# Changing a minibinder against a freshwater metagenome protein

The binder covered a largely helical surface of its target, an unannotated protein from a freshwater metagenome. Aromatic and aliphatic side chains lay in the middle, bordered by loops, strands and charged residues. The target sequence may be a single domain of the protein.

Target: MDEKTGAVIIGDAVLGDSVLHADGAPAFPPTYRFVEAYRASIRLLKGMNPTEVLTSHYPRYKGQDGIDFLDTSLAYTDLAERVALETITQAGGPITLAEIIEKCHDRLGPWENPAYTFLSYPLLGHLEVLEGYKKIKRGKNAQAIPTWSLA

Starting binder, 94 residues: SSYEALREAIKKVPSLPGMLAVLFAVGKLPKDEAERFVDALVEGIRRFKKHYGNAKVGERAKEDAQYMILAFIGGLKNLSPESRARLEAAAAEN

Backbone model:
């Protein structure tokens, strides 16, 4: 954090609800992988009370807009985790990560095939969290492809 | 040709981000062009997994690579089900 201005340089550490093209249009999902560390980093940055948030891929955020970006980023992790669990619940049996993505990408962002396959990053992270809480369990199908189902 | 150069590059991709980028790029191609890379992708996935198996990476990193490669293969809607199954088999091998 630059103490003279209260600005925080985050680069790619916080990813909002989409990684953006240079023109600001959605490019692909936010590609955080380790959910608890990602949430912790955002909360730490927010606790610094930054006056600006400087990013690699997003507008330069000033004042409340910076705090709103951090809040949006946290809220997205809650959405992704809820949608992952709902998708597995609705499947009624073991499904693969690719199947989870196909069933839920419309609820998580505006990306089209193949860009939404980058949901593999955050969703794998959320599957680990859900498995840690014993909400879901890991298995394999007949083709030895990993699956998830309700615990 | 640029086609043959790309096929050779696909066979030799040494990193997970590179492998995912190649799968993504093939998914953007017209179906007939994408299908021409399936053999190279199978070989590239197998070679990548062997490279990871020899590297000093943790078992979690190897699992992540497998899971992410499988997810990207599932997104290759421009390939026939048979071609996707060949890629999935290569990714799921021990």
């Amino acid at each position: 954090m630059d103490e003279k201005t209260g600005a925080v340089i985050i680069g790619d550490a916080v990813l909002g609800d989409s990684v953006l093209h240079a023109d600001g249009a959605p490019a692909f999902p936010p590609t955080y992988r380790f959910v608890e560390a990602y949430r912790a980093s955002i909360r730490l940055l927010k606790g610094m009370n930054p006056t600006e948030v400087l990013t690699s891929h997003y507008p330069r955020y000033k004042g409340q807009d910076g705090i709103d970006f951090l809040d949006t980023s946290l809220a997205y992790t809650d959405l992704a985790e809820r949608v992952a669990l709902e998708t597995i619940t609705q499947a009624g049996g073991p499904i693969t990560l690719a199947e989870i993505i196909e069933k839920c990408h419309d609820r998580l962002g505006p990306w089209e095939n193949p860009a939404y396959t980058f949901l593999s990053y955050p969703l794998l992270g959320h599957l680990e969290v859900l498995e840690g809480y014993k909400k879901i369990k890991r298995g394999k199908n007949a083709q030895a492809i990993p699956t998830w189902s309700l615990a | 040709s640029s086609y043959e150069a790309l096929r050779e590059a696909i066979k030799k991709v040494p990193s997970l981000p590179g492998m995912l980028a190649v799968l993504f790029a093939v998914g953007k191609l017209p179906k007939d062009e994408a299908e021409r890379f399936v053999d190279a992708l199978v070989e590239g996935i197998r070679r990548f997994k062997k490279h990871y198996g020899n590297a000093k990476v943790g078992e979690r990193a190897k699992e992540d690579a497998q899971y992410m490669i499988l997810a990207f293969i599932g997104g290759l809607k421009n390939l026939s089900p048979e071609s996707r199954a060949r890629l999935e088999a290569a990714a799921a091998e021990n």

All structures were predicted, and each change was judged by a computed assessment of the interface, not by experiment. Every design was made from, and compared with, the best so far, called the parent. Below, Arg33, Phe34 and all residues numbered 97 or higher belong to the target; the rest are the binder's.

## Design 1: Pro71 and Gln88

With proline in place of Ala71 and glutamine in place of Glu88, this design underperformed the parent in silico. Pro71 added Ala98 to the existing Leu97 contact, but Gln88 let go of Ile145, and the salt bridges from binder positions 60, 63 and 64 disappeared. Proline lacks a backbone amide hydrogen and may have distorted helix 4, which carried all these bridges.

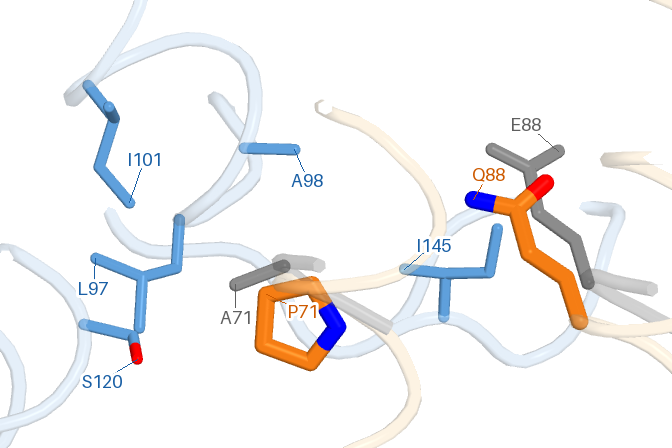
Pro71 and Gln88 with target Leu97, Ala98 and Ile145; old side chains are gray, new ones orange and target residues blue. Each close-up shows one of several predicted models, with close polar atoms joined by dashes; the text follows the consensus of the predictions, so the two can differ.

## Design 2: Leu68 and Met72

Leucine in place of Met68 and methionine in place of Phe72 left computed performance about level. Leu68 added Ser120 to the packing against Tyr121 and Leu124, while Met72 kept Phe118 but lost Thr117. Both positions stayed hydrophobic, and gain and loss may have cancelled. The parent was retained.

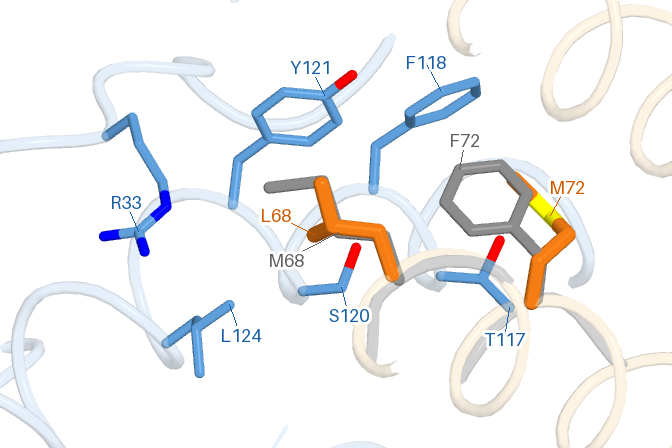
Leu68 and Met72 near target Thr117, Phe118, Ser120, Tyr121 and Leu124.

## Design 3: Tyr20, Trp71 and Val92

Tyrosine in place of Leu20, tryptophan in place of Ala71 and valine in place of Ala92 underperformed badly in silico. The original residues had touched Tyr121, Leu97 and Ala144, respectively, but the variant could not be placed reliably. Crowding by the much larger tryptophan was a plausible, untested cause.

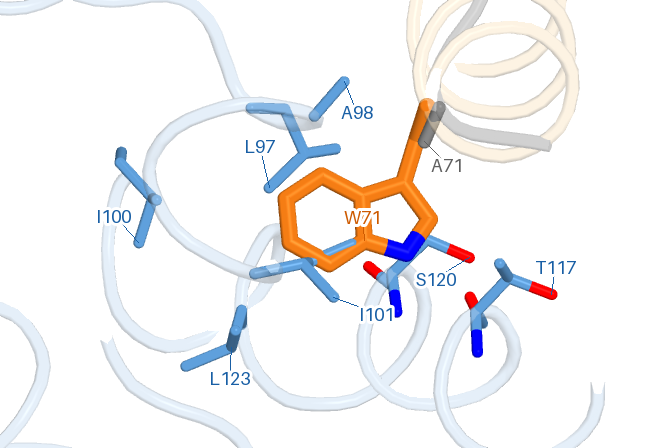
Trp71, laid onto the parent's pose, near target Leu97, Ala98 and Ile101.

## Design 4: Trp28, Ser71 and Val88

This design carried tryptophan in place of Lys28, serine in place of Ala71 and valine in place of Glu88, and it underperformed by a wide margin in silico. The parent's residues had rested on Pro114, Leu97 and Ile145, respectively. Serine's hydroxyl might suit a leucine neighbour poorly, but without a trustworthy binding arrangement, contacts could not explain the result.

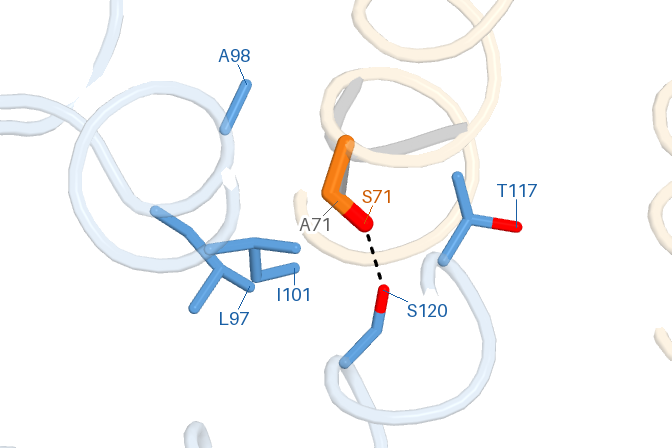
Ser71 near target Leu97, Ala98 and Ile101.

## Design 5: Ile68 and Asn75

Isoleucine in place of Met68, together with asparagine in place of Gly75, outperformed the parent in silico. Ile68 kept Tyr121 and Leu124 and also reached Ser120. Asn75 preserved glycine's backbone hydrogen bond to Asn113, added one to the backbone of Ala98 and lay against Thr117. An amide could offer bonding that glycine could not, although its effect was not separated from isoleucine's. Both changes were carried forward.

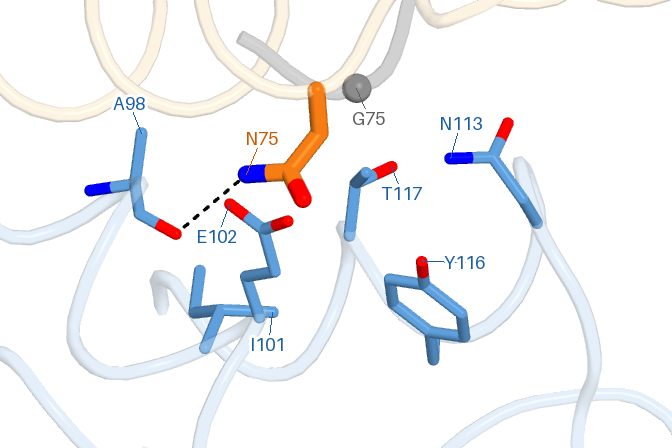
Asn75 among target Ala98, Asn113 and Thr117.

## Design 6: Arg63, Asp67 and Lys84

Arginine in place of Glu63, aspartate in place of Tyr67 and lysine in place of Arg84 gave a design that outperformed its parent in silico. The salt bridge to Arg138 moved from Glu63 to Asp67, which still touched Leu124 but gave up tyrosine's contacts with Pro146 and Trp148. Arg63 lay against Arg138 despite their like charges, perhaps tolerated because of the nearby aspartate. Position 84 had no persistent contact before or after, while binder Asn75 gained packing against Ala98 and Ile101. All three changes entered the parent.

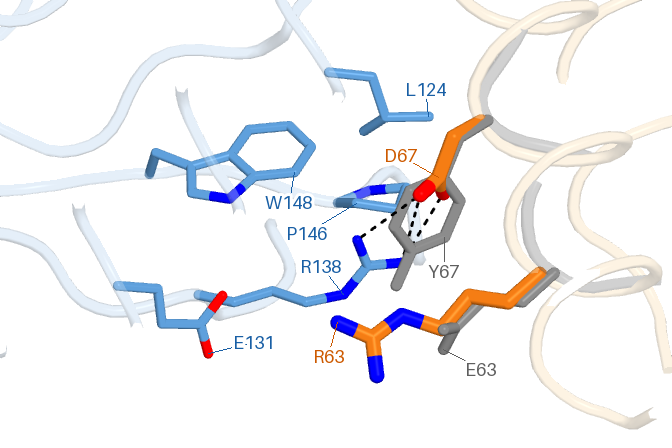
Arg63 and Asp67 near target Leu124, Arg138, Pro146 and Trp148.

## Design 7: Asp72 and Arg88

In silico, aspartate in place of Phe72 with arginine in place of Glu88 underperformed severely. Asp72 hydrogen-bonded to Ser120 and kept Thr117, but lost Phe118. Arg88 only grazed Ile145, and binder Leu70 left that residue too. Putting a charge where an aromatic ring had packed was probably costly, as may have been the uncovering of Ile145.

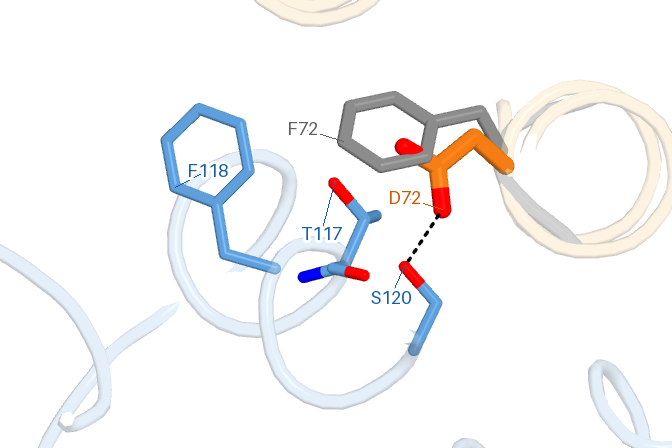
Asp72 beside target Thr117, Phe118 and Ser120.

## Design 8: Phe20 and Gln24

Phenylalanine in place of Leu20 and glutamine in place of Phe24, both on helix 2, underperformed in silico. Phe20 added Phe118 to the Tyr121 contact. Gln24 kept Pro114 and Phe118 and hydrogen-bonded to the Pro114 backbone, but lost Ala115. A polar amide may have covered this nonpolar patch less well than a ring.

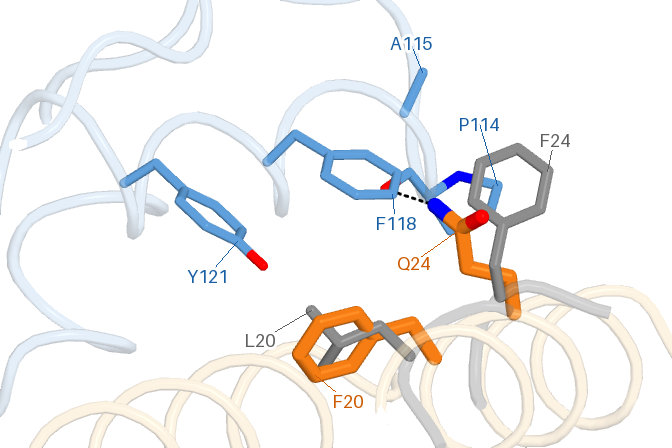
Phe20 and Gln24 with target Pro114, Ala115, Phe118 and Tyr121.

## Design 9: Ile24 and Tyr72

The parent also outperformed, in silico, a design with isoleucine in place of Phe24 and tyrosine in place of Phe72. Ile24 reached only Phe118, losing Pro114 and Ala115, which suggested that reach mattered as well as hydrophobicity. Tyr72 retained Thr117 and Phe118, but nearby binder Asn75 lost its Ile101 contact and its hydrogen bond to Asn113.

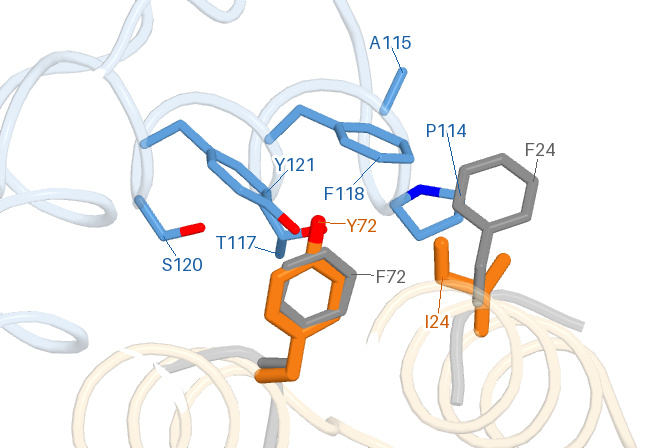
Ile24 and Tyr72 near target Pro114, Ala115, Thr117 and Phe118.

## Design 10: Asp14 and Trp72

With aspartate in place of Pro14 and tryptophan in place of Phe72, the design outperformed the parent in silico. Trp72 kept the packing against Thr117 and Phe118 and added hydrogen bonds to Ser120 and the Thr117 backbone, since indole combines a broad face with an NH donor. Position 14, in a loop, made no lasting target contact as either residue, though an indirect effect remained possible. Both changes were kept.

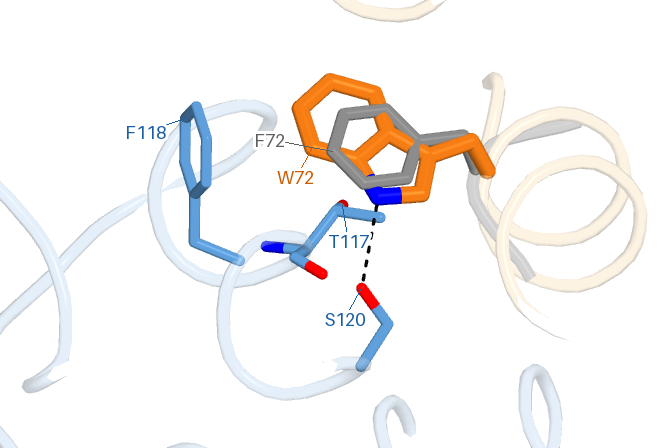
Trp72 beside target Thr117, Phe118 and Ser120.

## Design 11: Phe72 and Val92

Phenylalanine in place of Trp72 and valine in place of Ala92 roughly matched the parent in silico. Phe72 lost the indole's hydrogen bonds but still met Thr117 and Phe118, and Val92 touched Ala144 as alanine had. Unless valine compensated, those bonds contributed little, so tryptophan could not take sole credit for design 10. The parent stayed.

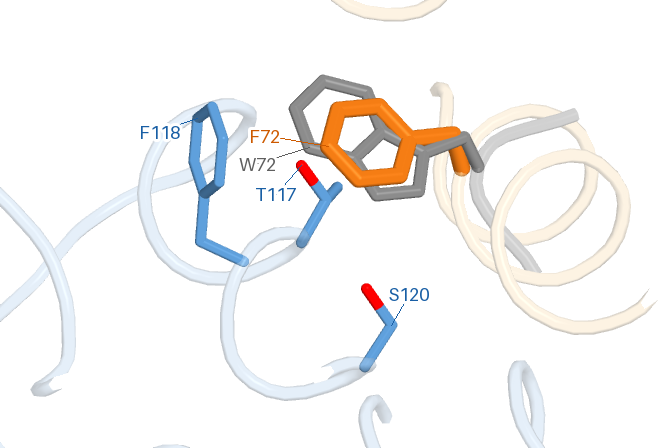
Phe72 with target Thr117, Phe118 and Ser120.

## Design 12: Pro64, Arg77 and Gln92

Combining proline in place of Asp64, arginine in place of Lys77 and glutamine in place of Ala92 underperformed in silico. Pro64 lost the Arg33 salt bridge and merely brushed Leu124, while binder Arg60 lost its bridge to Glu128. Arg77 kept the Glu102 bridge and added a hydrogen bond to Tyr116; Gln92 exchanged Ala144 packing for a hydrogen bond to the Gln143 backbone. Disruption of helix 4 and its charge pairs may have outweighed these additions.

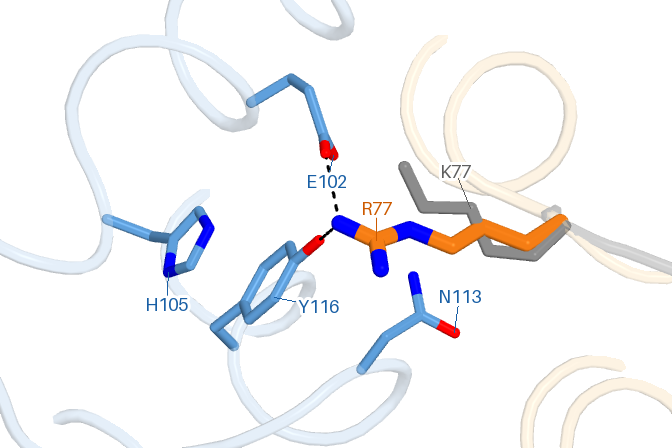
Arg77 near target Glu102, Asn113 and Tyr116.

## Design 13: Asp63, Met68 and Leu72

This design had aspartate in place of Arg63, methionine in place of Ile68 and leucine in place of Trp72, and underperformed in silico. Asp63 left Arg138 despite its complementary charge, and Met68 lost Ser120. Leu72 kept only its Thr117 packing, giving up Phe118 and the hydrogen bonds. Thinner coverage of the central helix was one possible explanation.

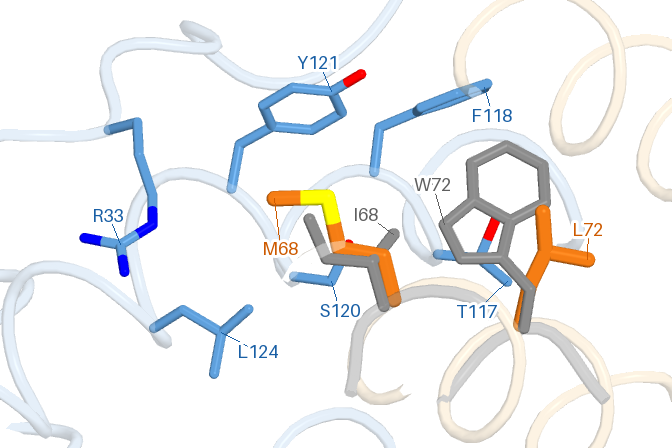
Met68 and Leu72 near target Thr117, Phe118, Ser120, Tyr121 and Leu124.

## Design 14: Val28, Glu60 and Asn68

Valine in place of Lys28, glutamate in place of Arg60 and asparagine in place of Ile68 together underperformed in silico. Val28 still touched Pro114. Glu60 lost Phe34 and turned the Glu128 salt bridge into a meeting of negative charges. Asn68 hydrogen-bonded to Ser120 but abandoned Tyr121 and Leu124. Either the repulsion or the lost hydrophobic packing could have been responsible.

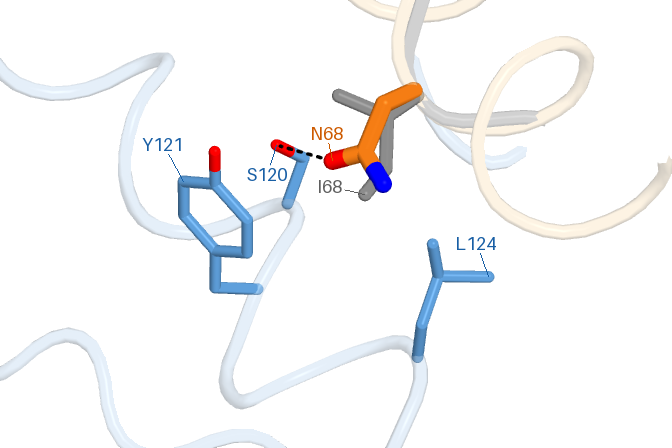
Asn68 beside target Ser120, Tyr121 and Leu124.

## Design 15: Gln63 and Tyr88

Glutamine in place of Arg63 with tyrosine in place of Glu88 greatly underperformed the parent in silico. Gln63 lost Arg138, while Tyr88 added Gln143 to the Ile145 contact. The binder shifted: Leu20 and Ile68 left Tyr121, Asp67 left Leu124, and Leu16 and Pro17 moved onto Tyr121 and Phe118, respectively. A bulky ring at the edge may have displaced the central packing.

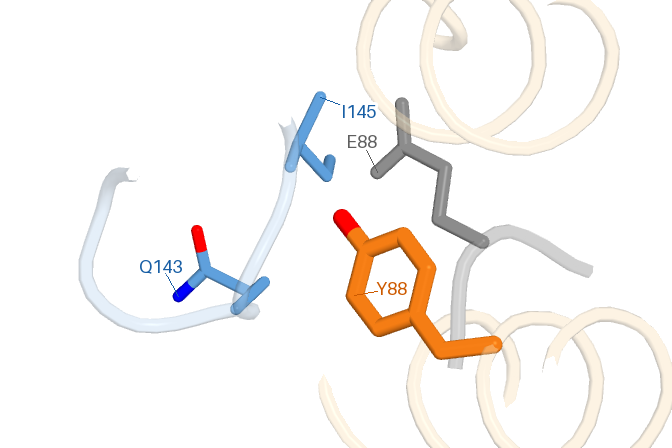
Tyr88 with target Gln143 and Ile145.

## What this target wants from a binder

Design 10 was the best overall. It carried Asp14, Arg63, Asp67, Ile68, Trp72, Asn75 and Lys84, far outperformed the starting binder in silico, and had a confidently predicted interface.

Final binder: SSYEALREAIKKVDSLPGMLAVLFAVGKLPKDEAERFVDALVEGIRRFKKHYGNAKVGERAKRDAQDIILAWIGNLKNLSPESKARLEAAAAEN

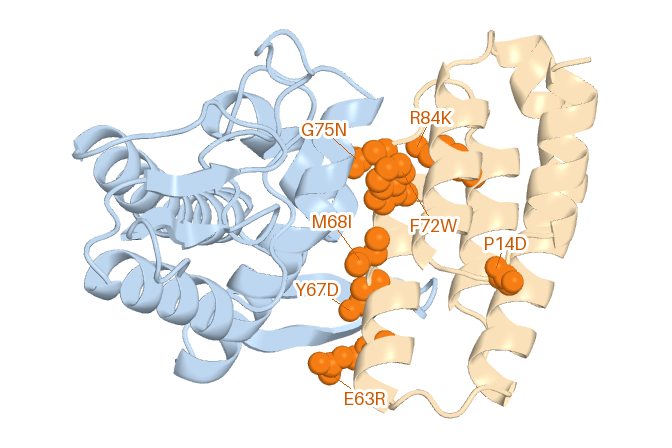
The final complex, with the target pale blue, the binder pale orange and side chains that differ from the start as orange spheres.

The predictions favored hydrophobic coverage of the target helix from Pro114 to Leu124, with leucine at binder position 20, phenylalanine at 24, an aliphatic residue such as isoleucine at 68, and tryptophan or phenylalanine at 72. Beside this core, they favored a small alanine at 71 against Leu97 and asparagine at 75, bonded to Ala98 and Asn113.

Around the rim, the favored design paired Arg60 with Glu128, Asp64 with Arg33, Asp67 with Arg138 and Lys77 with Glu102. Arg63 also lay against Arg138, and Leu70 and Glu88 covered Ile145.

The predictions disfavored designs with proline in helix 4, small polar residues at 68 or 72, a reversed charge at 60, or replacements of Phe24, Ala71 or Glu88. New hydrogen bonds generally did not rescue designs that lost core packing. Because changes were always tested in combination, these single-position preferences remained inferences.